Design review of a nanobody against a YgiT-type zinc finger protein

The target was a bacterial YgiT-type zinc finger domain-containing protein.

Target sequence: MKITKSHNLCPLCGGTKKKGKTIFAVDLGFGVVVVREVPATVCSQCGADWIGDSVAKKLEKIVEEARKRHNLVEVMSLSK

Starting nanobody, numbered sequentially along the chain, as is the target: EVQLVESGGGLVQAGGSLRLSCVASGINLFFYNVAWYRQPPGNERDWVATIYLDRIYYADSVKGRFTVSRDNAKNTLYLQMNSLEPEDTATYYCWDHQRDIWGQGTLVTVSS

Folding the sequences together gives this model.
């Protein structure tokens, strides 16, 4: 089984991934959550972004808390 | 532990359709990037399609013919393959690149 060797290469197109930021949004039905300044690696060729597991866990927690609050719109930033 | 199990492969005539499934356990597919790949006989694995958070990406060779989707309640990725061609013959895998975990694959054979 041949696996993409470098974490620096985009598995979609083979382009170089660079550190960057992205936006995550989800519609929960009762409201919308938008999280800006999400750390990611972004492919310079195709624009696909990749979020690491630790950031994904933060997003899961944010969504879980947003479900409890039931606000119509929440917008936040992961940057300071 | 993360596991990925593909199914839905089979023999189909050119022009036909199939729907593949990738059932995941141990991860929430909405938040974690799992993609469809395929390995044609005697060739390397090629990326096919990804649905990731609120993003959807396709390889140029399958655009307009394949549709990727996700059922969050079943924690399952789908690949709807339409207008199949003999060059689509391959073993199809789903792959969690963060953890470097592959499913066992499901064989799709498209006869001319």
């Amino acid at each position: 089984m041949k696996i993409t060797k470098s974490h620096n290469l985009c598995p979609l197109c083979g382009g170089t991934k660079k550190k960057g930021k992205t936006i995550f949004a989800v519609d929960l039905g009762f409201g919308v959550v938008v999280v800006r300044e999400v750390p990611a690696t972004v492919c310079s060729q195709c624009g696909a972004d990749w979020i690491g597991d630790s950031v994904a866990k933060k997003l899961e927690k944010i969504v879980e808390e947003a479900r409890k609050r039931h606000n119509l719109v929440e917008v936040m930033s992961l940057s300071k | 532990e993360v596991q990925l199990v593909e199914s839905g492969g089979g023999l189909v005539q050119a022009g036909g359709s199939l729907r593949l499934s990738c059932v995941a356990s141990g991860i929430n597919l909405f938040f974690y990037n799992v993609a469809w790949y395929r390995q044609p006989p005697g060739n390397e694995r090629d990326w096919v399609a990804t649905i990731y958070l609120d993003r959807i990406y396709y390889a140029d060779s399958v655009k307009g013919r394949f549709t990727v989707s996700r059922d969050n309640a079943k924690n399952t990725l789908y690949l709807q393959m339409n207008s199949l061609e003999p060059e689509d013959t391959a073993t199809y895998y789903c792959w969690d690149h963060q953890r470097d975990i592959w499913g066992q694959g499901t064989l799709v054979t498209v006869s001319s």

Nothing here was measured, and every structure and binding effect is a computed prediction.

The first round made the swap Asn33→Ile in the nanobody's CDR1, where asparagine lay against the target's Trp50. Predicted binding was weaker. The variant could not be placed reliably on the target, so there were no contacts to explain why.

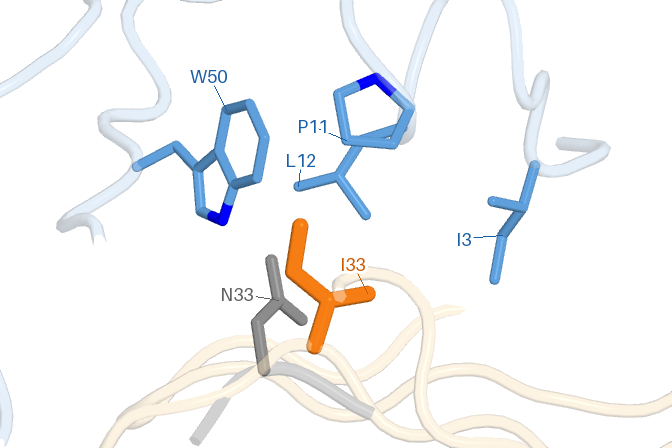
Asn33→Ile near the target's Pro11 and Trp50, with the old side chain gray, the new one orange and target residues blue. Here and below, any dashes link polar atoms that lie close in one sampled model; the description keeps to bonds found in a majority of the models.

Round two paired Tyr52→Ile and Leu53→Ile in CDR2. Tyr52 rested on the target's Trp50 and Ile51 and hydrogen-bonded to the Ile51 backbone, while Leu53 touched target Phe24 and Ile51. The pair was predicted to impair binding. No dependable pose emerged. Losing the tyrosine's ring and hydroxyl may have mattered, though neither swap was tried alone.

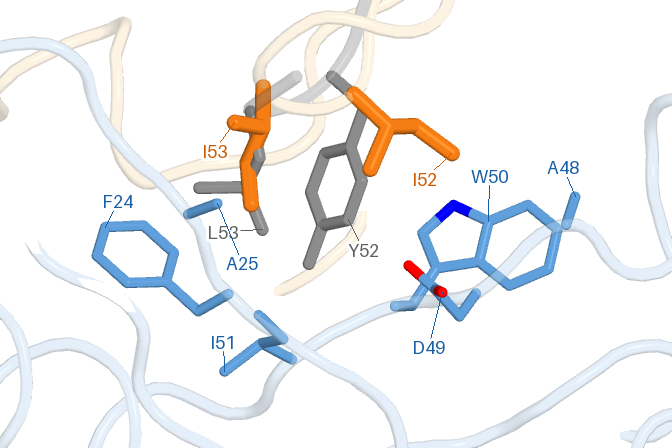
Tyr52→Ile and Leu53→Ile with the target's Phe24, Trp50 and Ile51.

Round three combined Asn28→Ile, at a CDR1 residue that only grazed the target's Glu60, with Leu53→Gln, beside target Phe24 and Ile51. Binding was predicted to be weaker. The placement was uncertain, leaving no way to tell which swap was responsible.

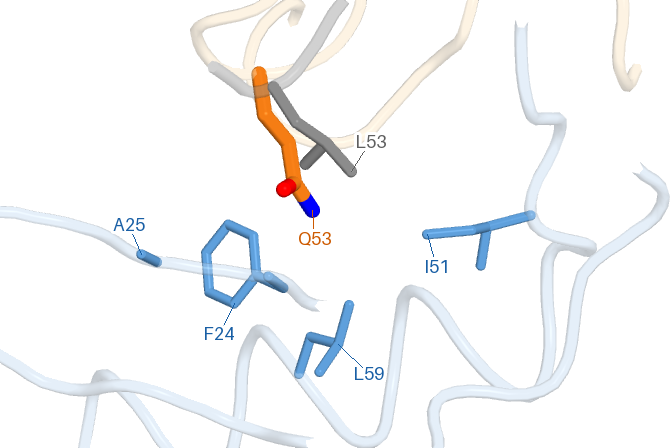
Leu53→Gln, laid onto the earlier design's pose, with the target's Phe24 and Ile51.

Phe30→Tyr, Tyr52→Gln, Leu53→Ile and Gln98→Leu came together in round four. Phe30 in CDR1 contacted the target's Phe24 and Val26, Tyr52 and Leu53 flanked target Ile51, and Gln98 in CDR3 hydrogen-bonded to that residue's backbone. The set weakened predicted binding. It gave no trustworthy complex. One possible cost was that leucine has no side-chain group with which to keep Gln98's hydrogen bond.

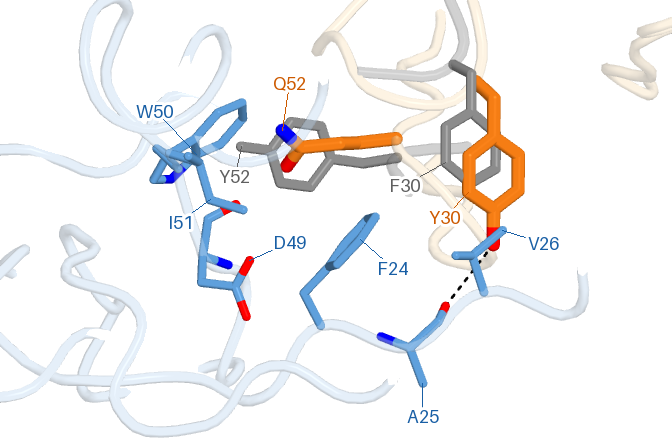
Tyr52→Gln and Phe30→Tyr with the target's Phe24, Val26, Trp50 and Ile51.

In round five, Phe30→Trp and Leu53→Tyr enlarged two residues that both leaned on the target's Phe24. This was predicted to impair binding, so the starting nanobody remained the working design. The pose was unresolved, and crowding around the target's Phe24 was only a guess at the cause.

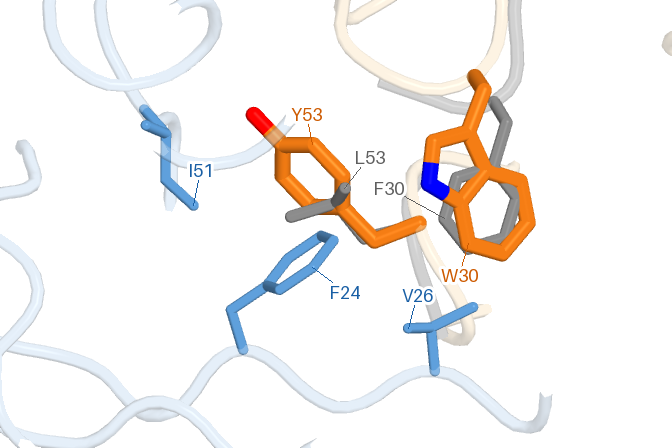
Phe30→Trp and Leu53→Tyr with the target's Phe24, Val26 and Ile51.

Round six brought Phe31→Tyr, Asn33→Ile, Ile56→Thr and His97→Tyr. Phe31 in CDR1 lay along the target helix at Leu59, Glu60 and Val63, and Asn33 met target Trp50. Ile56 in CDR2 had no consistent contact, and His97 in CDR3 just brushed target Pro11. Predicted binding was stronger, and all four swaps entered the working design.

The nanobody shifted on the target. Tyr31 gave up target Val63 but added Phe24, Ile51 and Ala56, Ile33 reached target Pro11 as well as Trp50, and Thr56 stayed clear. Tyr97 nestled against the target's His7, Leu9, Pro11 and Trp50, hydrogen-bonding to the Leu9 backbone and, through its own backbone, to His7. The nanobody's Tyr32 moved its hydrogen bond from target Glu60 to Asp53. Fuller coverage of the nonpolar Pro11 and Trp50 patch probably helped, but no single swap could be credited. Ile33, unfavorable alone, evidently depended on its company.

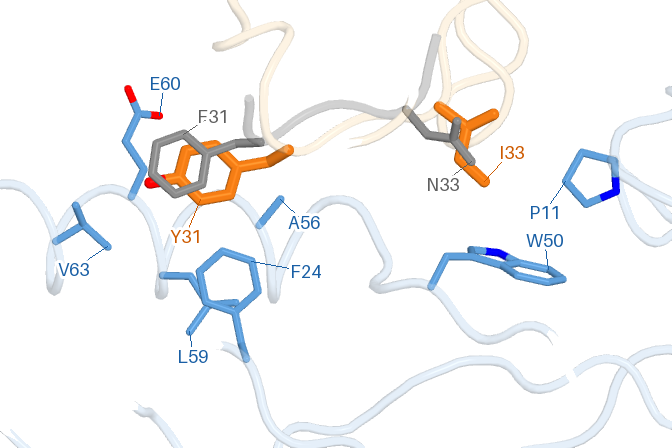
Phe31→Tyr and Asn33→Ile with the target's Pro11, Phe24, Trp50, Leu59 and Glu60.

Round seven tried Tyr31→Phe, Ile33→Ala, Tyr97→Phe and Arg99→Lys. Tyr31 spanned the target's Phe24, Ile51 and helix, Ile33 and Tyr97 shared target Pro11 and Trp50, and Arg99 in CDR3 formed a salt bridge with target Asp53. Predicted binding came out weaker. Phe31 traded target Ile51 for Val63, Ala33 lost target Pro11, and Lys99 kept the salt bridge. Phe97 retained only target Pro11 and made no hydrogen bonds, suggesting that the tyrosine hydroxyl had helped seat the ring, although the other swaps could have contributed.

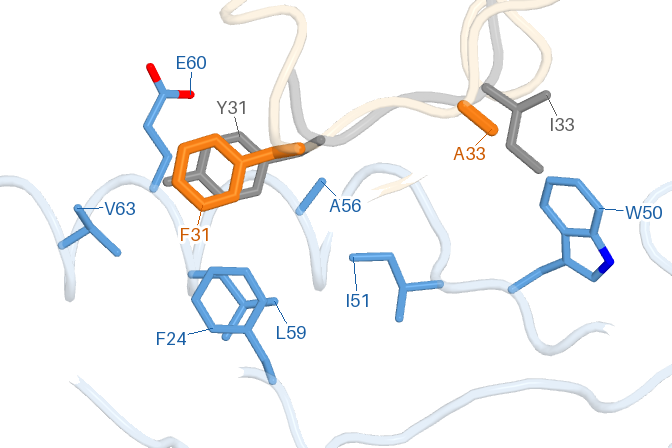
Tyr31→Phe and Ile33→Ala with the target's Trp50, Ile51, Leu59 and Val63.

Round eight was Phe30→Tyr alone, at a ring that by then touched only the target's Val26. The swap was predicted to improve binding and joined the working design. Tyr30 lay against target Phe24 instead, while the nanobody's framework Tyr37 lost a hydrogen bond to the target's Ile3 backbone. Ring-to-ring packing may have been the benefit, since the new hydroxyl showed no bonding partner.

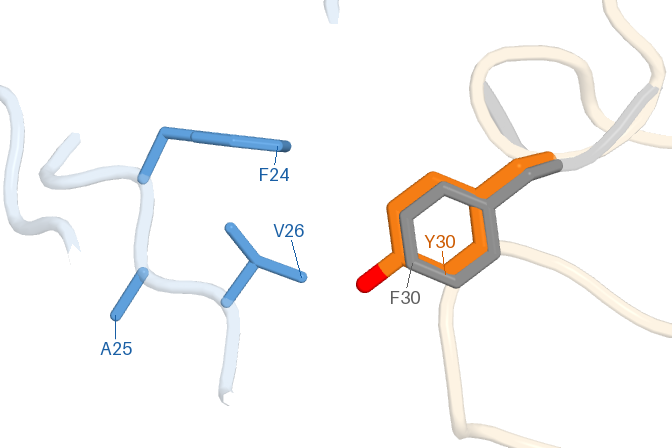
Phe30→Tyr with the target's Phe24, Ala25 and Val26.

Round nine combined Tyr32→Arg and Arg99→Lys. Tyr32 in CDR1 hydrogen-bonded to the target's Asp53 and rested on it and Ala56, while Arg99 paired with the same aspartate, close to the positive target Lys57. Predicted binding was much weaker. No credible pose was found. Arginine at 32 plausibly sacrificed the ring's fit while bringing more positive charge toward the target's Lys57.

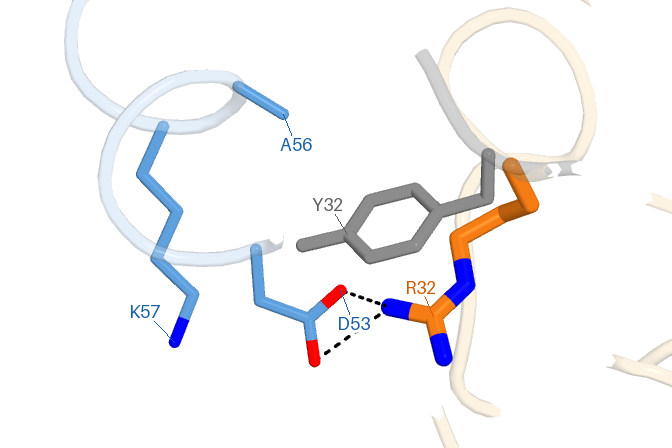
Tyr32→Arg with the target's Asp53, Ala56 and Lys57.

Leu53→Arg, in round ten, replaced a leucine whose remaining contact was the target's Phe24. It was predicted to impair binding severely. Arg53 still lay on that ring but made no hydrogen bond. Elsewhere, Tyr31 lost target Ile51 and Ala56, and Tyr97 lost a hydrogen bond to the target's His7 backbone. In this background, the unpaired charge may have unsettled the wider interface.

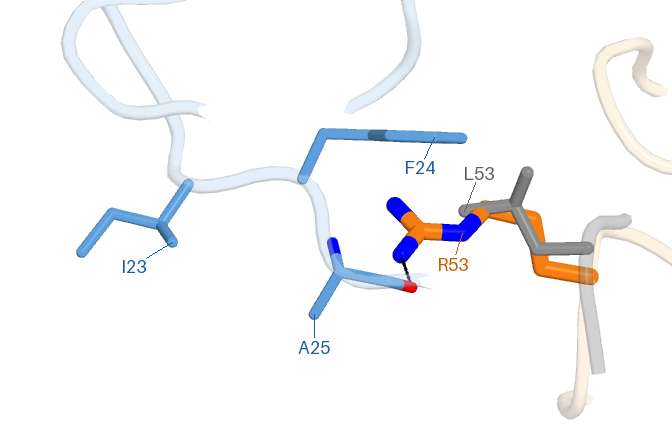
Leu53→Arg with the target's Ile23, Phe24 and Ala25.

Round eleven made Tyr31→Leu, Leu53→Ile, Tyr97→Asp and Arg99→Phe. Tyr31 and Leu53 shared the target's Phe24, Tyr97 was lodged among target His7, Pro11 and Trp50, and Arg99 paired with target Asp53. The prediction was for far weaker binding. The variant had no well-defined position on the target. Removing two well-packed rings and a salt bridge at once probably cost too much.

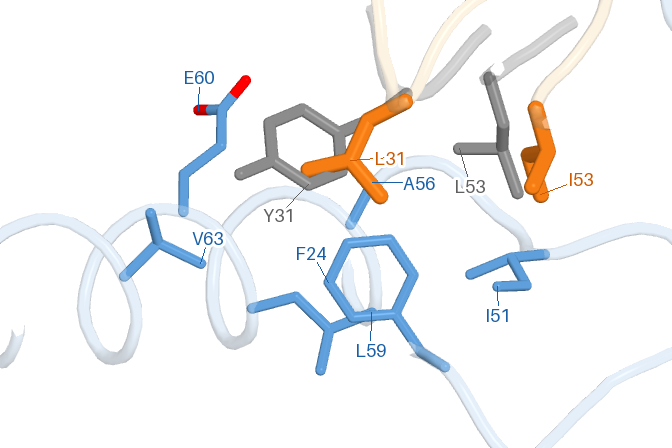
Tyr31→Leu and Leu53→Ile with the target's Phe24, Ile51, Ala56, Leu59 and Glu60.

Round twelve put together Leu53→Arg, beside the target's Phe24, and Arg99→Lys, at the residue that paired with target Asp53 near Lys57. Predicted binding was stronger, and both swaps were carried into the working design. Arg53 now hydrogen-bonded to the target's Ala25 backbone while still lying on Phe24. Lys99 kept the salt bridge and packed against target Asp53 without coming close to Lys57, and Gln98 gained contact with target Gly52.

This variant differed from that of round ten only at position 99, so lysine made the difference when Arg53 was present. Reduced charge repulsion was a plausible reason, but Lys99 had stayed near target Lys57 in round seven and was never tried alone.

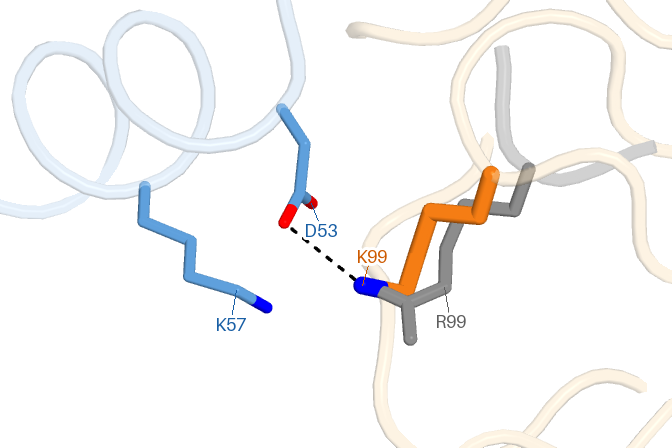
Arg99→Lys with the target's Asp53 and Lys57.

Tyr57→Trp and Tyr97→Val followed in round thirteen. Tyr57 in CDR2 covered the target's Leu12, and Tyr97 had added a hydrogen bond to target Lys17 to its contacts around His7, Pro11 and Trp50. Together they were predicted to impair binding greatly. The complex could not be modelled with confidence. Valine lacks tyrosine's reach and hydroxyl, a likely cost, though the tryptophan's share was unknown.

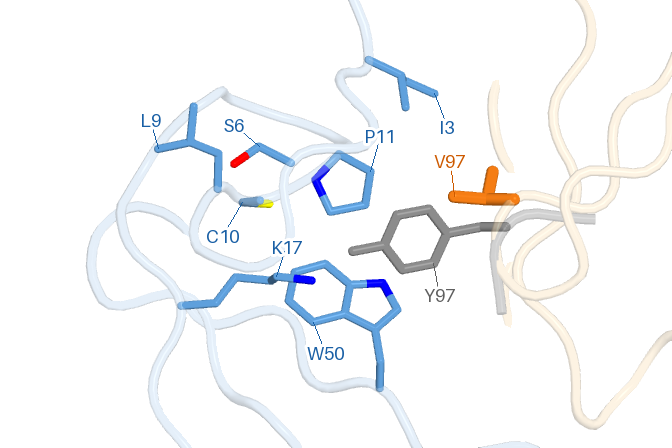
Tyr97→Val with the target's Leu9, Pro11, Lys17 and Trp50.

Round fourteen tested Tyr32→Trp, where tyrosine rested on the target's Asp53 and Ala56 and hydrogen-bonded to the aspartate. Predicted binding became much weaker. No reliable pose resulted. The larger ring may have been unable to fit against the helix while offering a hydrogen bond in the same direction.

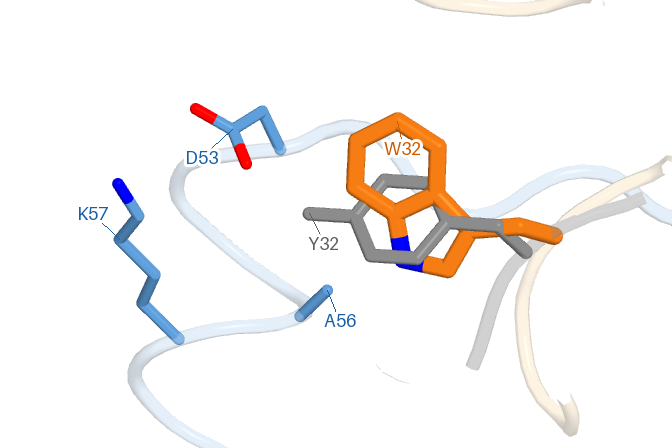
Tyr32→Trp with the target's Asp53, Ala56 and Lys57.

In round fifteen, Tyr32→Val put a small side chain at the same contact with target Asp53 and Ala56. This too left predicted binding far weaker. The placement was again doubtful. Taken with arginine and tryptophan, the result suggested that the site needed tyrosine's particular combination of shape and hydroxyl.

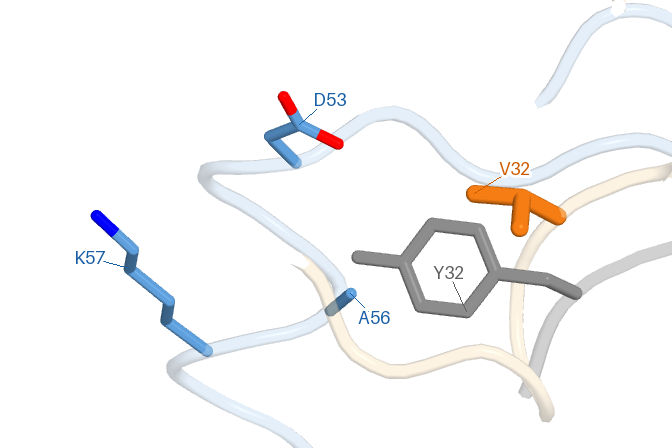
Tyr32→Val with the target's Asp53, Ala56 and Lys57.

Round sixteen made Gln98→Arg, where glutamine hydrogen-bonded to the target's Ile51 backbone and lay against Gly52. The swap was predicted to impair binding sharply. It produced no convincing complex. A compact, neutral amide probably suited this close approach to the target's backbone better than a long, charged side chain.

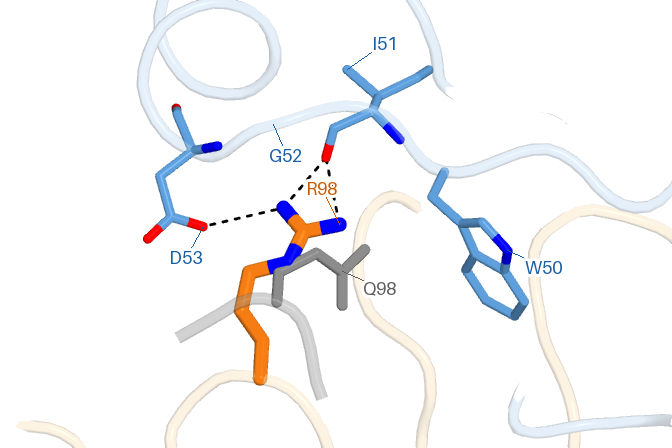
Gln98→Arg with the target's Trp50, Ile51, Gly52 and Asp53.

Round seventeen paired Asn28→Asp with Tyr57→Val. Asn28 by then touched and hydrogen-bonded to the target's Glu60, and Tyr57 covered target Leu12. Much weaker binding was predicted. No pose could be trusted. Aspartate would have set a negative charge against the glutamate, and valine would have covered less of the leucine, so either could have been the cause.

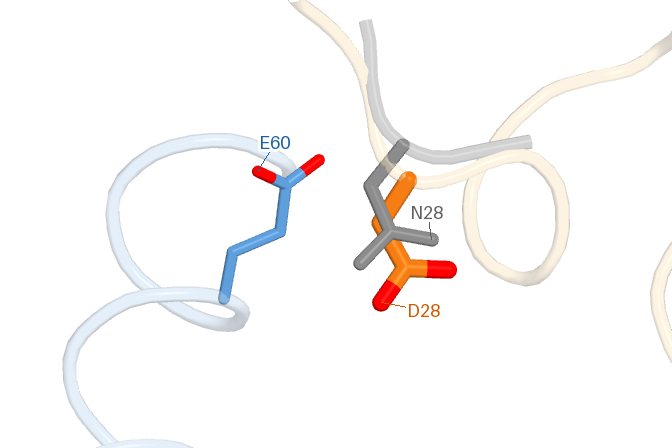
Asn28→Asp with the target's Glu60.

The best design overall was the one from round twelve, carrying Phe30→Tyr, Phe31→Tyr, Asn33→Ile, Leu53→Arg, Ile56→Thr, His97→Tyr and Arg99→Lys. Its predicted binding was far stronger than that of the starting nanobody, and its interface was modelled with confidence.

Final sequence: EVQLVESGGGLVQAGGSLRLSCVASGINLYYYIVAWYRQPPGNERDWVATIYRDRTYYADSVKGRFTVSRDNAKNTLYLQMNSLEPEDTATYYCWDYQKDIWGQGTLVTVSS

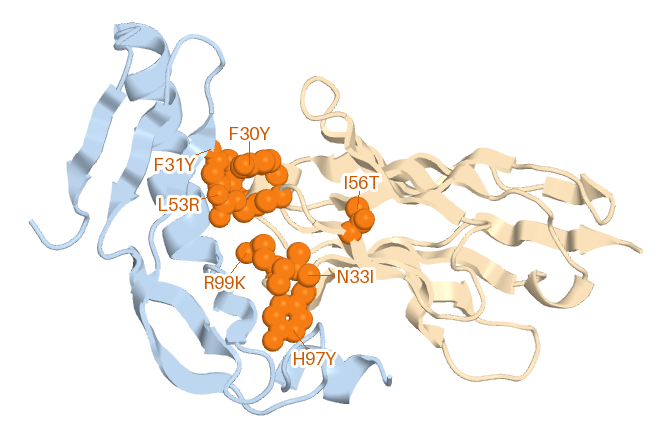
The whole final complex, with the target pale blue, the nanobody pale orange and side chains that differ from the start as orange spheres.

The predictions favored a binder that covered the target's Pro11 and Trp50 with Ile33 and Tyr97, the tyrosine also hydrogen-bonding to target His7, Leu9 and Lys17. Further tyrosines served at 31, across the target's Phe24, Ile51 and helix, at 52 on target Trp50, and at 57 on target Leu12. Tyrosine was preferred to phenylalanine at 30, although it held no steady contact in the final model.

On the polar side, they favored Tyr32 and a positive residue at 99 for the target's Asp53, and neutral amides at 98 and 28 for the target's Ile51 backbone and Glu60. Arg53, against target Phe24 and Ala25, was favored only alongside Lys99. The clearest things to avoid were replacing Tyr32, putting arginine at 98, and adding Arg53 while keeping Arg99. Losing the tyrosine at 97 or placing an acid near the target's Glu60 also looked unfavorable, though those changes were seen only in combination with others.